# A nanobody against the helix and strands of Imm1

The surface covered by this nanobody ran from a helix near the target's N-terminus across neighbouring strands and a short loop, mixing exposed hydrophobic side chains with polar and charged ones. It belonged to Imm1, the immunity protein of a predicted polymorphic toxin system from Actinokineospora.

Target sequence: MIDSILRGAFLHVDDLPHGVDLVSELRALNDPATPCLWVLSARSHDPHSPDRVRLKIGTHGDTGALMWIGNNQRLVPATGTNPDWATYYLAGMHDTHLPPHAEVPIETAYQALAEYLVTRERPTTIRWQPAQEE

Starting nanobody: EVQLVESGGGLVQPGGSLRLSCAASGFTEEILVMGWFRQAPGQEREFVALISVSNGDTDYEDSAKGRFTISRDNAKNTVYLQMNSLKPEDTGVYFCAANAYDSTTRKGKIYWGQGTQVTVSS

Computed backbone of the complex, before any changes:
Amino acid sequence: MIDSILRGAFLHVDDLPHGVDLVSELRALNDPATPCLWVLSARSHDPHSPDRVRLKIGTHGDTGALMWIGNNQRLVPATGTNPDWATYYLAGMHDTHLPPHAEVPIETAYQALAEYLVTRERPTTIRWQPAQEE
Amino acid sequence: EVQLVESGGGLVQPGGSLRLSCAASGFTEEILVMGWFRQAPGQEREFVALISVSNGDTDYEDSAKGRFTISRDNAKNTVYLQMNSLKPEDTGVYFCAANAYDSTTRKGKIYWGQGTQVTVSS
């Protein structure tokens, strides 16, 4: 049920089962040995649109990761700490490389997620900057 | 028996198009995500595109964005990769993959196809 939804890693937050606390679920899944990534969307009616707005959130022990994608923008936290591309695993299937400045303290990532789950908008708990291109 | 069977690969000129198909069969597990990966000789397998089976959400490697489209047929467990504006650097073996979840054992497993060759040559 919730396990299969979380393992799928592409979360449409308006379709989560009633009563699910996604912040608590990701906190429980946070494994210091395994950097994991989820791709969150809301209110999308076109699953094939390349401009679909998404929040990427990663967990890796005391480190979290955030990326905002959509409207022809790729944004990372202004105060993000990783100097080079960081690897997170999406859906257990593939290493995904997040650009420099995607990483923040884990509690900052949870705070941003908590805001997104209420507003469905880009979190304001951090400032954002454009992501480095590959 | 669980199978992922790719088809649609071939030789194409730069600027051309190909449509890859991947048919999944024999799964008793719930397929959560399907995707495409590619591997050039001497390189590690790299992510191209993923699609969520339950809600149709997609993700793409940056170099594929705008040129490739992953889609799923309403008939279950078949995915496609439409590749347009192909370049020589797109040459490689394209693998279909699926992440499947067994609710009885509470375990997930990633299945891989055998691959289909795509060659883009001027």

All structures here were predictions, and every effect on binding was computed from them rather than measured. Each step made one or two mutations in the template, meaning the best design up to that point. Residues are numbered sequentially along each chain, without an antibody numbering scheme.

## Around the target's Met93

Step 1 made A97R at the base of CDR3, and predicted affinity fell. The nanobody's Ala97 had only grazed the target's Met93, and with arginine there the model could not place the binder with confidence. A long, charged side chain may have been hard to accommodate beside a hydrophobic methionine. The starting design remained the template.

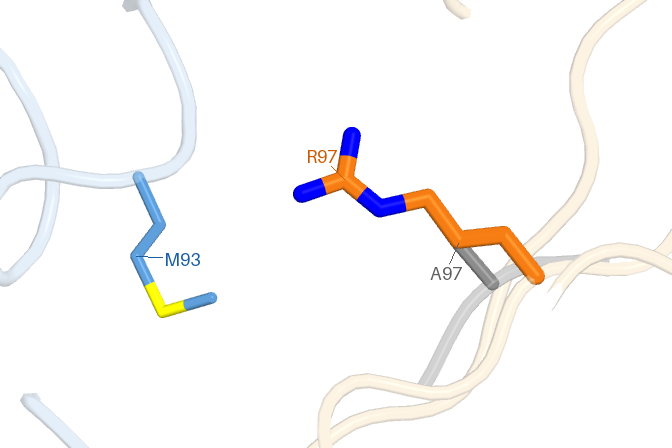
A97R beside the target's Met93, with the old side chain in gray, the new one in orange and the target in blue. In every panel, a dashed line is a polar contact in that particular model; the text goes by what most predictions agree on, which may be fewer bonds.

Step 2 combined L50Y in CDR2 with Y101E in CDR3, and the variant ranked far lower. Leu50 had rested against the target's Phe10, Leu90 and Met93, while Tyr101 lay against Ser4 and Arg7 on the target helix. No reliable complex emerged. Tyrosine may have crowded the hydrophobic cluster, or glutamate may have been a poor substitute for an aromatic ring, but the two effects could not be separated.

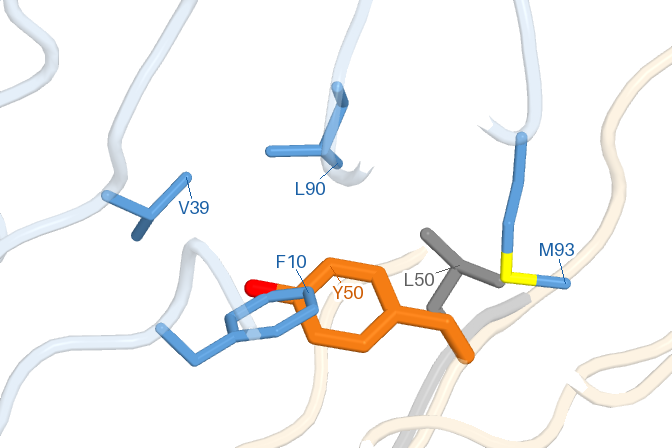
L50Y, overlaid on the template's pose, among the target's Phe10, Val39, Leu90 and Met93.

## CDR2, between the helix and Phe10

With S54F in CDR2, step 3 raised predicted affinity. Ser54 had made no consistent contact, whereas phenylalanine reached the target's Ser4, probably giving the loop a broad surface to lay against the helix. Hydrogen bonds also appeared from the nanobody's Glu30 to the target's Ser4, and from its Tyr101 to the target's Asp3 and Arg7. Elsewhere, the nanobody's Asp59 lost a salt bridge to the target's Lys56, and its Lys65 no longer sat near the like-charged target Arg54. This variant became the template.

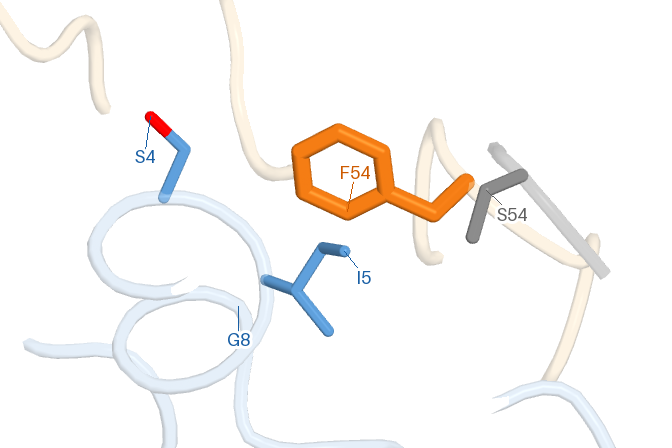
S54F next to the target's Ser4, Ile5 and Gly8.

Step 4 paired F54Y with D59G, giving a design predicted to bind far more weakly. In the template, Phe54 had leaned on the target's Ser4 and Asp59 on its Phe10. The variant's placement was too uncertain to show what replaced those contacts. An added hydroxyl might have fitted badly by the helix, while glycine removed a side chain and might have loosened the backbone. Either could have been responsible.

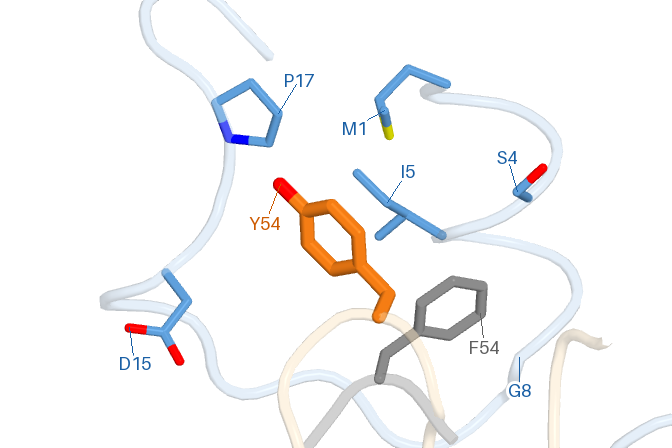
F54Y with nearby target residues, including Ser4, Ile5, Gly8 and Asp15.

S52A and D57I, made together in step 5, left the nanobody far less likely to bind, by the model. Both original residues had pressed against the target's Phe10, and Asp57 had also touched and hydrogen-bonded to its His12. The prediction gave no convincing binding mode. Isoleucine's side chain could not have kept that hydrogen bond, although losing the serine hydroxyl may also have mattered.

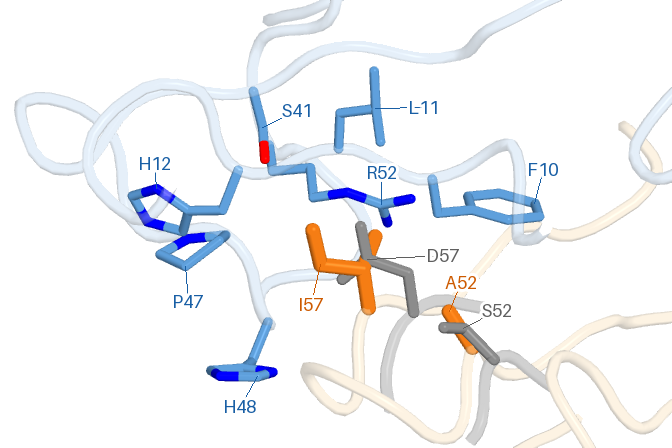
S52A and D57I near the target's Phe10, His12, Ser41 and Arg52.

## The helix face and the His12 edge

Step 6 tried L32T in CDR1, and the ranking was essentially unchanged. Threonine lay against the target's Ser4 and Arg7 as leucine had, suggesting that a smaller, uncharged residue could serve here. Among the surrounding shifts, the target's Arg7 gained a backbone hydrogen bond with the nanobody's Arg106 and lost its bond to Tyr101. The template kept leucine.

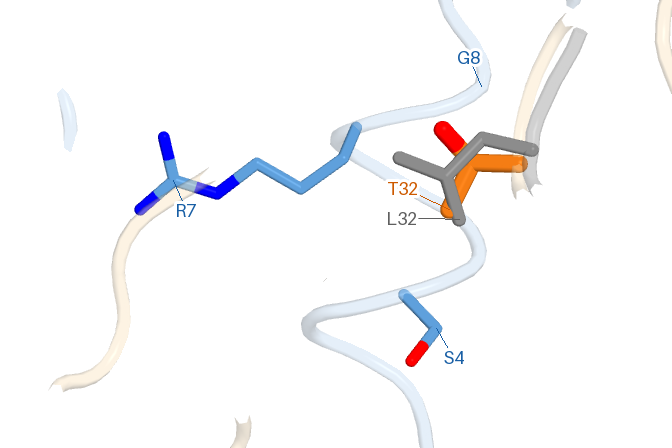
L32T facing the target's Ser4, Arg7 and Gly8.

Step 7 introduced D57T in CDR2, and predicted affinity fell sharply. Threonine still touched the target's Phe10 and hydrogen-bonded to its His12, but no longer packed against the histidine. The nanobody's Tyr101 also lost its hydrogen bond to the target's Arg7. These modest changes did not fully explain so large a drop. Aspartate's negative charge may have mattered, since it had paired with the target's Arg52 in the starting complex.

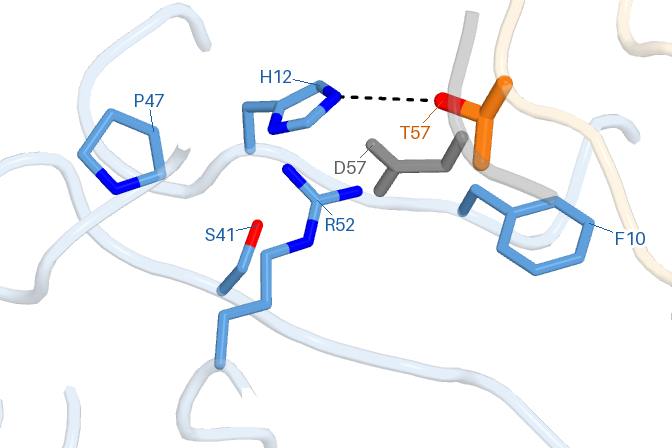
D57T with the target's Phe10, His12, Ser41, Pro47 and Arg52.

L32K, in step 8, ranked far below the template. Lysine formed hydrogen bonds with the target's Ser4, including its backbone, but gave up leucine's contact with Arg7. The nanobody also lost the packing of Phe54 on Ser4 and of Asp57 on His12, along with the bond from Tyr101 to the target's Asp3. Since threonine had been tolerated, polarity alone was an unlikely cause. Lysine's length, or its positive charge near the target's Arg7, was more plausible.

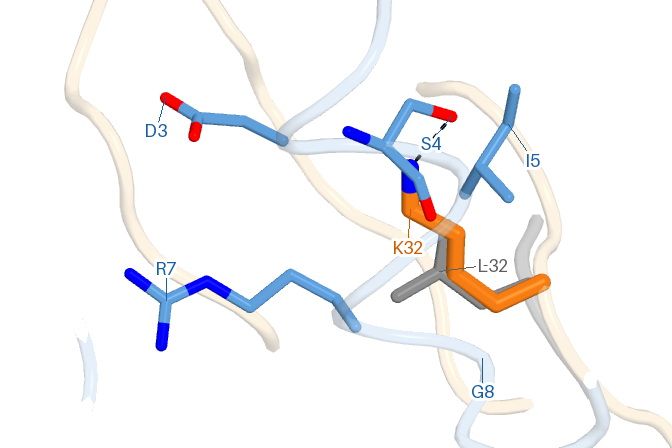
L32K against the target helix at Asp3, Ser4, Ile5, Arg7 and Gly8.

Step 9 made Y101W in CDR3, and the result was predicted to bind much more weakly. Tyrosine had spanned the target's Asp3, Ser4 and Arg7, hydrogen-bonding to both charged residues. Tryptophan retained only packing against Arg7, so its larger ring system apparently could not reproduce tyrosine's shape and hydroxyl placement. Farther away, the nanobody's Asp59 gained salt bridges to the target's Arg54 and Lys56, while its Glu61 came near the like-charged target Glu134.

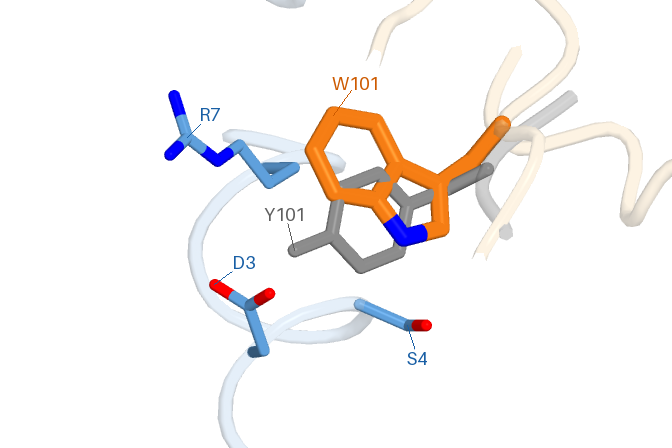
Y101W beside the target's Asp3, Ser4 and Arg7.

## CDR3, from the Ala91 loop to Arg7

After N99I in step 10, the model considered binding far less likely. The nanobody's Asn99 had hydrogen-bonded to the backbone of the target's Ala91 while resting on Met93. The variant had no dependable docked structure. Isoleucine might have suited the methionine, but its branched, nonpolar side chain offered nothing to the loop backbone, a likely reason for the loss.

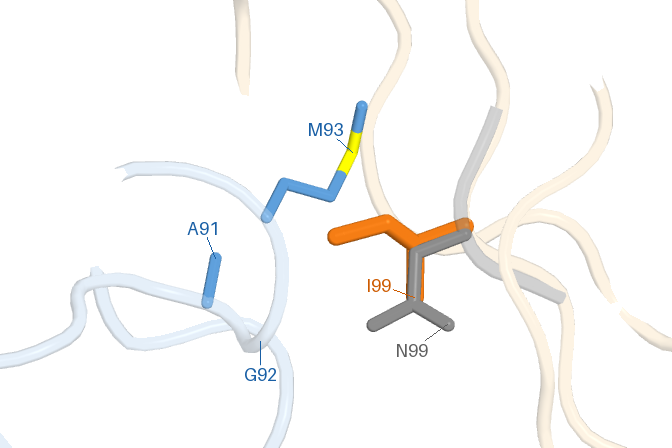
N99I, overlaid on the template's pose, at the target's Ala91, Gly92 and Met93.

Step 11 brought in G108T, which ranked higher. Gly108 had no persistent contact with the target, and threonine only brushed its Arg7, which meanwhile lost its hydrogen bond to the nanobody's Tyr101. The contacts therefore did not explain the gain. One possibility was that replacing a flexible glycine steadied CDR3. G108T joined S54F in the template.

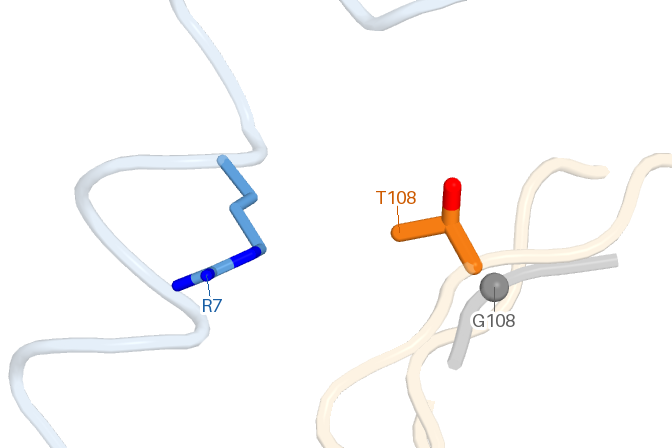
G108T near the target's Arg7.

## The strand surface and its borders

Step 12 combined N55D and D59W in CDR2, and predicted affinity dropped steeply. Asn55 had hydrogen-bonded to the backbone of the target's Phe10 and lain against His12, whereas aspartate bonded to the His12 backbone instead. Trp59 kept aspartate's contacts with the target's Phe10 and Leu90 and added Val39, Lys56 and Thr96, but lost the hydrogen bond to His94.

The nanobody's Leu32 and Val33 gained contact with the target's Gly8, yet its Phe54 came away from Ser4 and its Asp57 from His12. The pair seemed to have shifted how CDR2 sat, at a cost that tryptophan's wider reach did not repay.

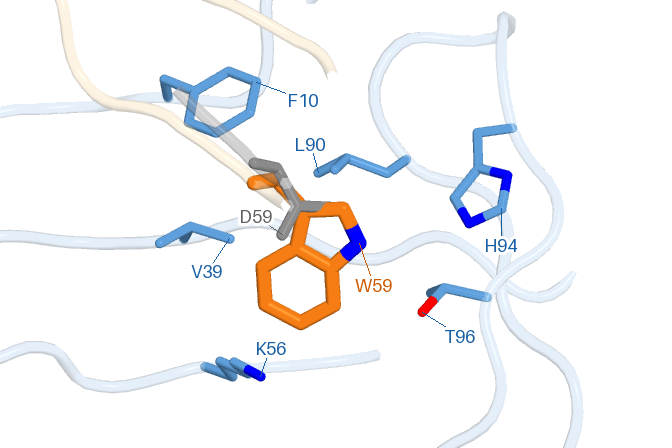
D59W among the target's Phe10, Val39, Lys56, Leu90, His94 and Thr96.

In step 13, G35T in CDR1 and N55L in CDR2 together ranked far lower. Gly35 had been just within reach of the target's Met93, and Asn55 had held the backbone of its Phe10 while touching His12. The model found no trustworthy arrangement for this variant. Leucine lacked asparagine's hydrogen-bonding amide, and threonine may have needed more room than glycine's site allowed, but neither mutation was tested alone.

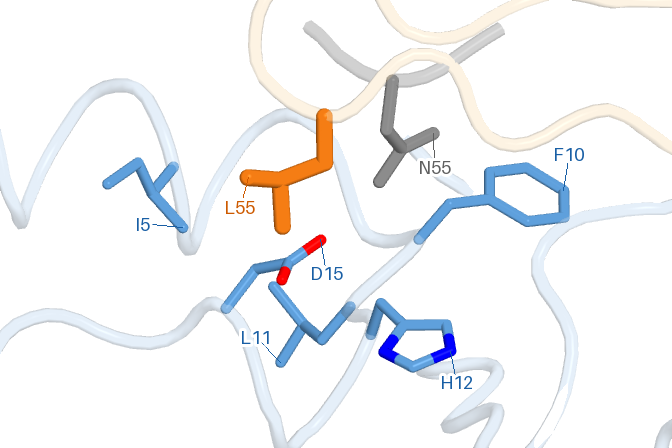
N55L with the target's Ile5, Phe10, Leu11, His12 and Asp15.

Step 14 made T58P in CDR2 and R106Y in CDR3, and the design was predicted to bind more tightly. Proline, like threonine before it, only skimmed the target's Phe10. Arg106 had formed a salt bridge with the target's Asp3 but also sat near its positively charged Arg7, and tyrosine made light contact with both. Relief of that repulsion, or a stiffer CDR2 backbone, could have outweighed the lost salt bridge. Both mutations entered the template, with their separate contributions unknown.

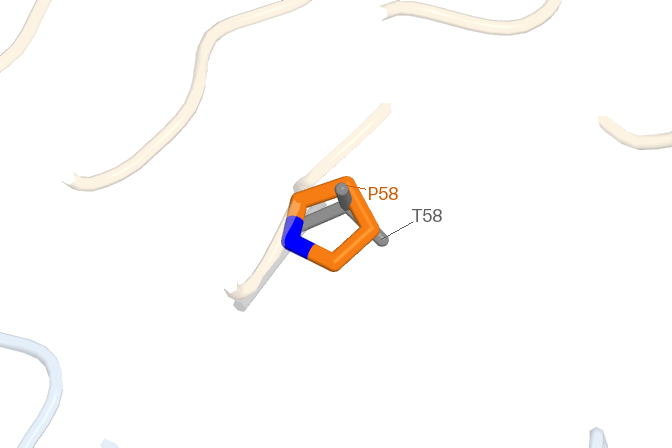
T58P in the nanobody, with no target residue close enough to be drawn.

D57I and N99G, in step 15, made binding much less likely in the model. In this template Asp57 had touched the target's Phe10 and His12, hydrogen-bonded to the histidine and formed a salt bridge with Arg52. Asn99 had still engaged the target's Ala91 backbone and Met93. The variant could not be positioned reliably, perhaps because polar anchors had been removed from both CDR2 and CDR3.

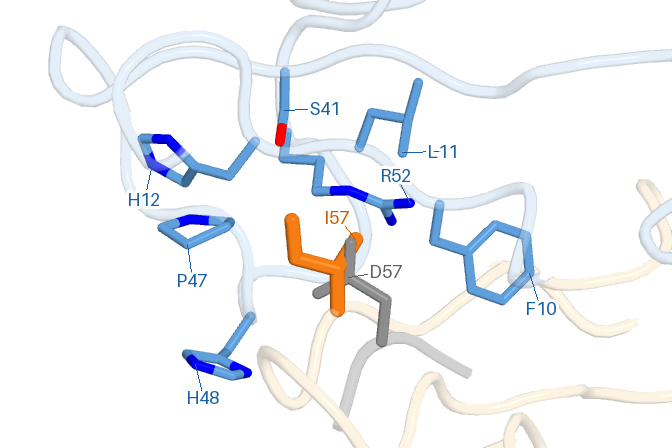
D57I near the target's Phe10, His12, Ser41 and Arg52.

Step 16 tried D57Q alone, and it ranked far beneath the template. Aspartate's contacts with the target's Phe10, His12 and Arg52 gave way to an uncertain complex. Glutamine could still form hydrogen bonds, but it was longer and uncharged. Taken with the threonine result, this suggested that the site favored a short, negatively charged side chain over a merely polar one.

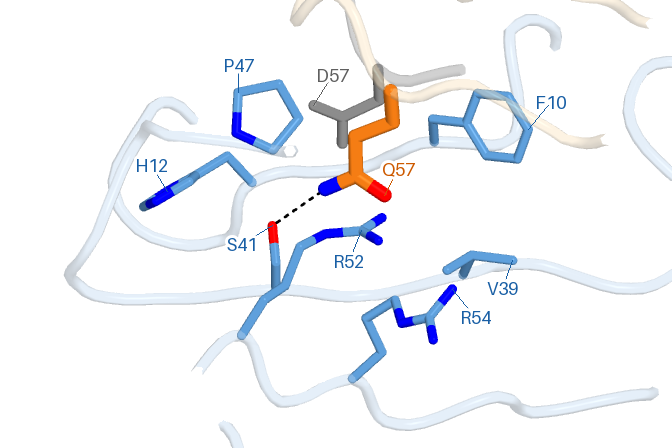
D57Q with target residues including Phe10, His12, Arg52 and Arg54.

With G35D in CDR1 and I110L in CDR3, step 17 brought a large fall in predicted affinity. Both original residues had faced the target's Met93, Gly35 only marginally and Ile110 in direct contact. No well-defined complex was predicted. Placing a charge beside methionine was a plausible penalty, though the different branching of leucine could also have disturbed the fit. Neither mutation was kept.

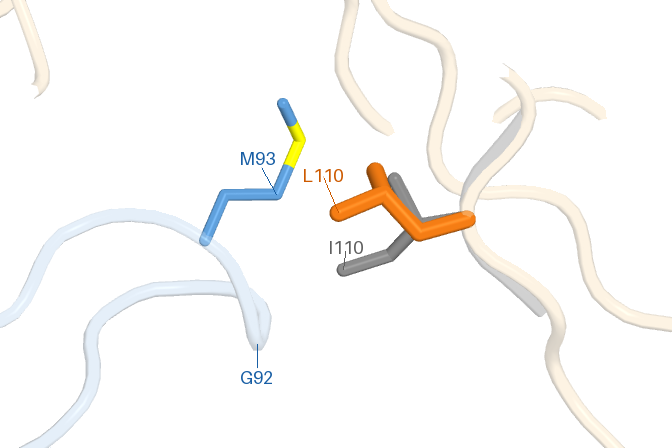
I110L, overlaid on the template's pose, beside the target's Gly92 and Met93.

## The whole interface

The best design was the template from step 14, carrying S54F, T58P, R106Y and G108T. It ranked far higher than the starting nanobody, and its interface was predicted with confidence.

Final sequence: EVQLVESGGGLVQPGGSLRLSCAASGFTEEILVMGWFRQAPGQEREFVALISVFNGDPDYEDSAKGRFTISRDNAKNTVYLQMNSLKPEDTGVYFCAANAYDSTTYKTKIYWGQGTQVTVSS

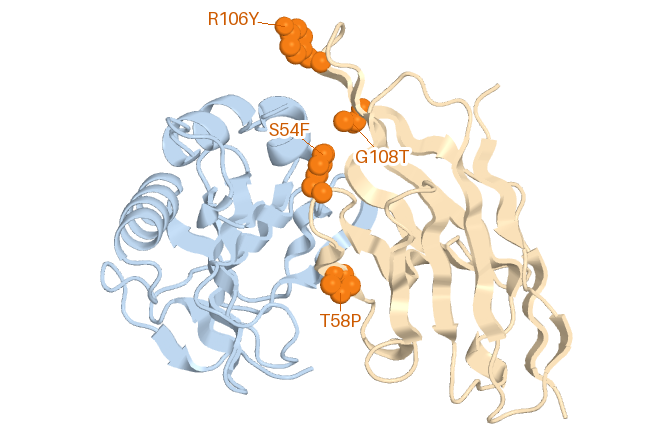
The whole final complex, with the target in pale blue, the nanobody in pale orange and the side chains that differ from the start as orange spheres.

The predictions favored a binder that covered the target's Phe10 and Met93 with closely fitting, mostly hydrophobic side chains. The nanobody's Val33, Phe37, Leu50 and Ile110 surrounded Met93, Leu50 and Ser52 met Phe10, and Phe47 lay against the target's His94. Around this centre, the preferred design used short polar residues: Asn55 and Asn99 to reach the target backbone, Asp57 for His12 and Arg52, and Asp59 for His94. Single mutations supported the choices at 57 and 99, while the evidence at 50, 52, 55, 59 and 110 came only from pairs.

Along the target helix, the model preferred phenylalanine to serine at nanobody position 54, tyrosine to tryptophan at 101, and an uncharged leucine or threonine at 32. At the margins it favored threonine at 108, and proline at 58 together with tyrosine at 106, although these made little contact.

The changes to avoid, by these predictions, were removing the carboxylate at 57, replacing the asparagines that bonded to the target backbone, putting lysine at 32, and introducing bulk or charge beside the target's Met93, at nanobody position 97 and possibly 35.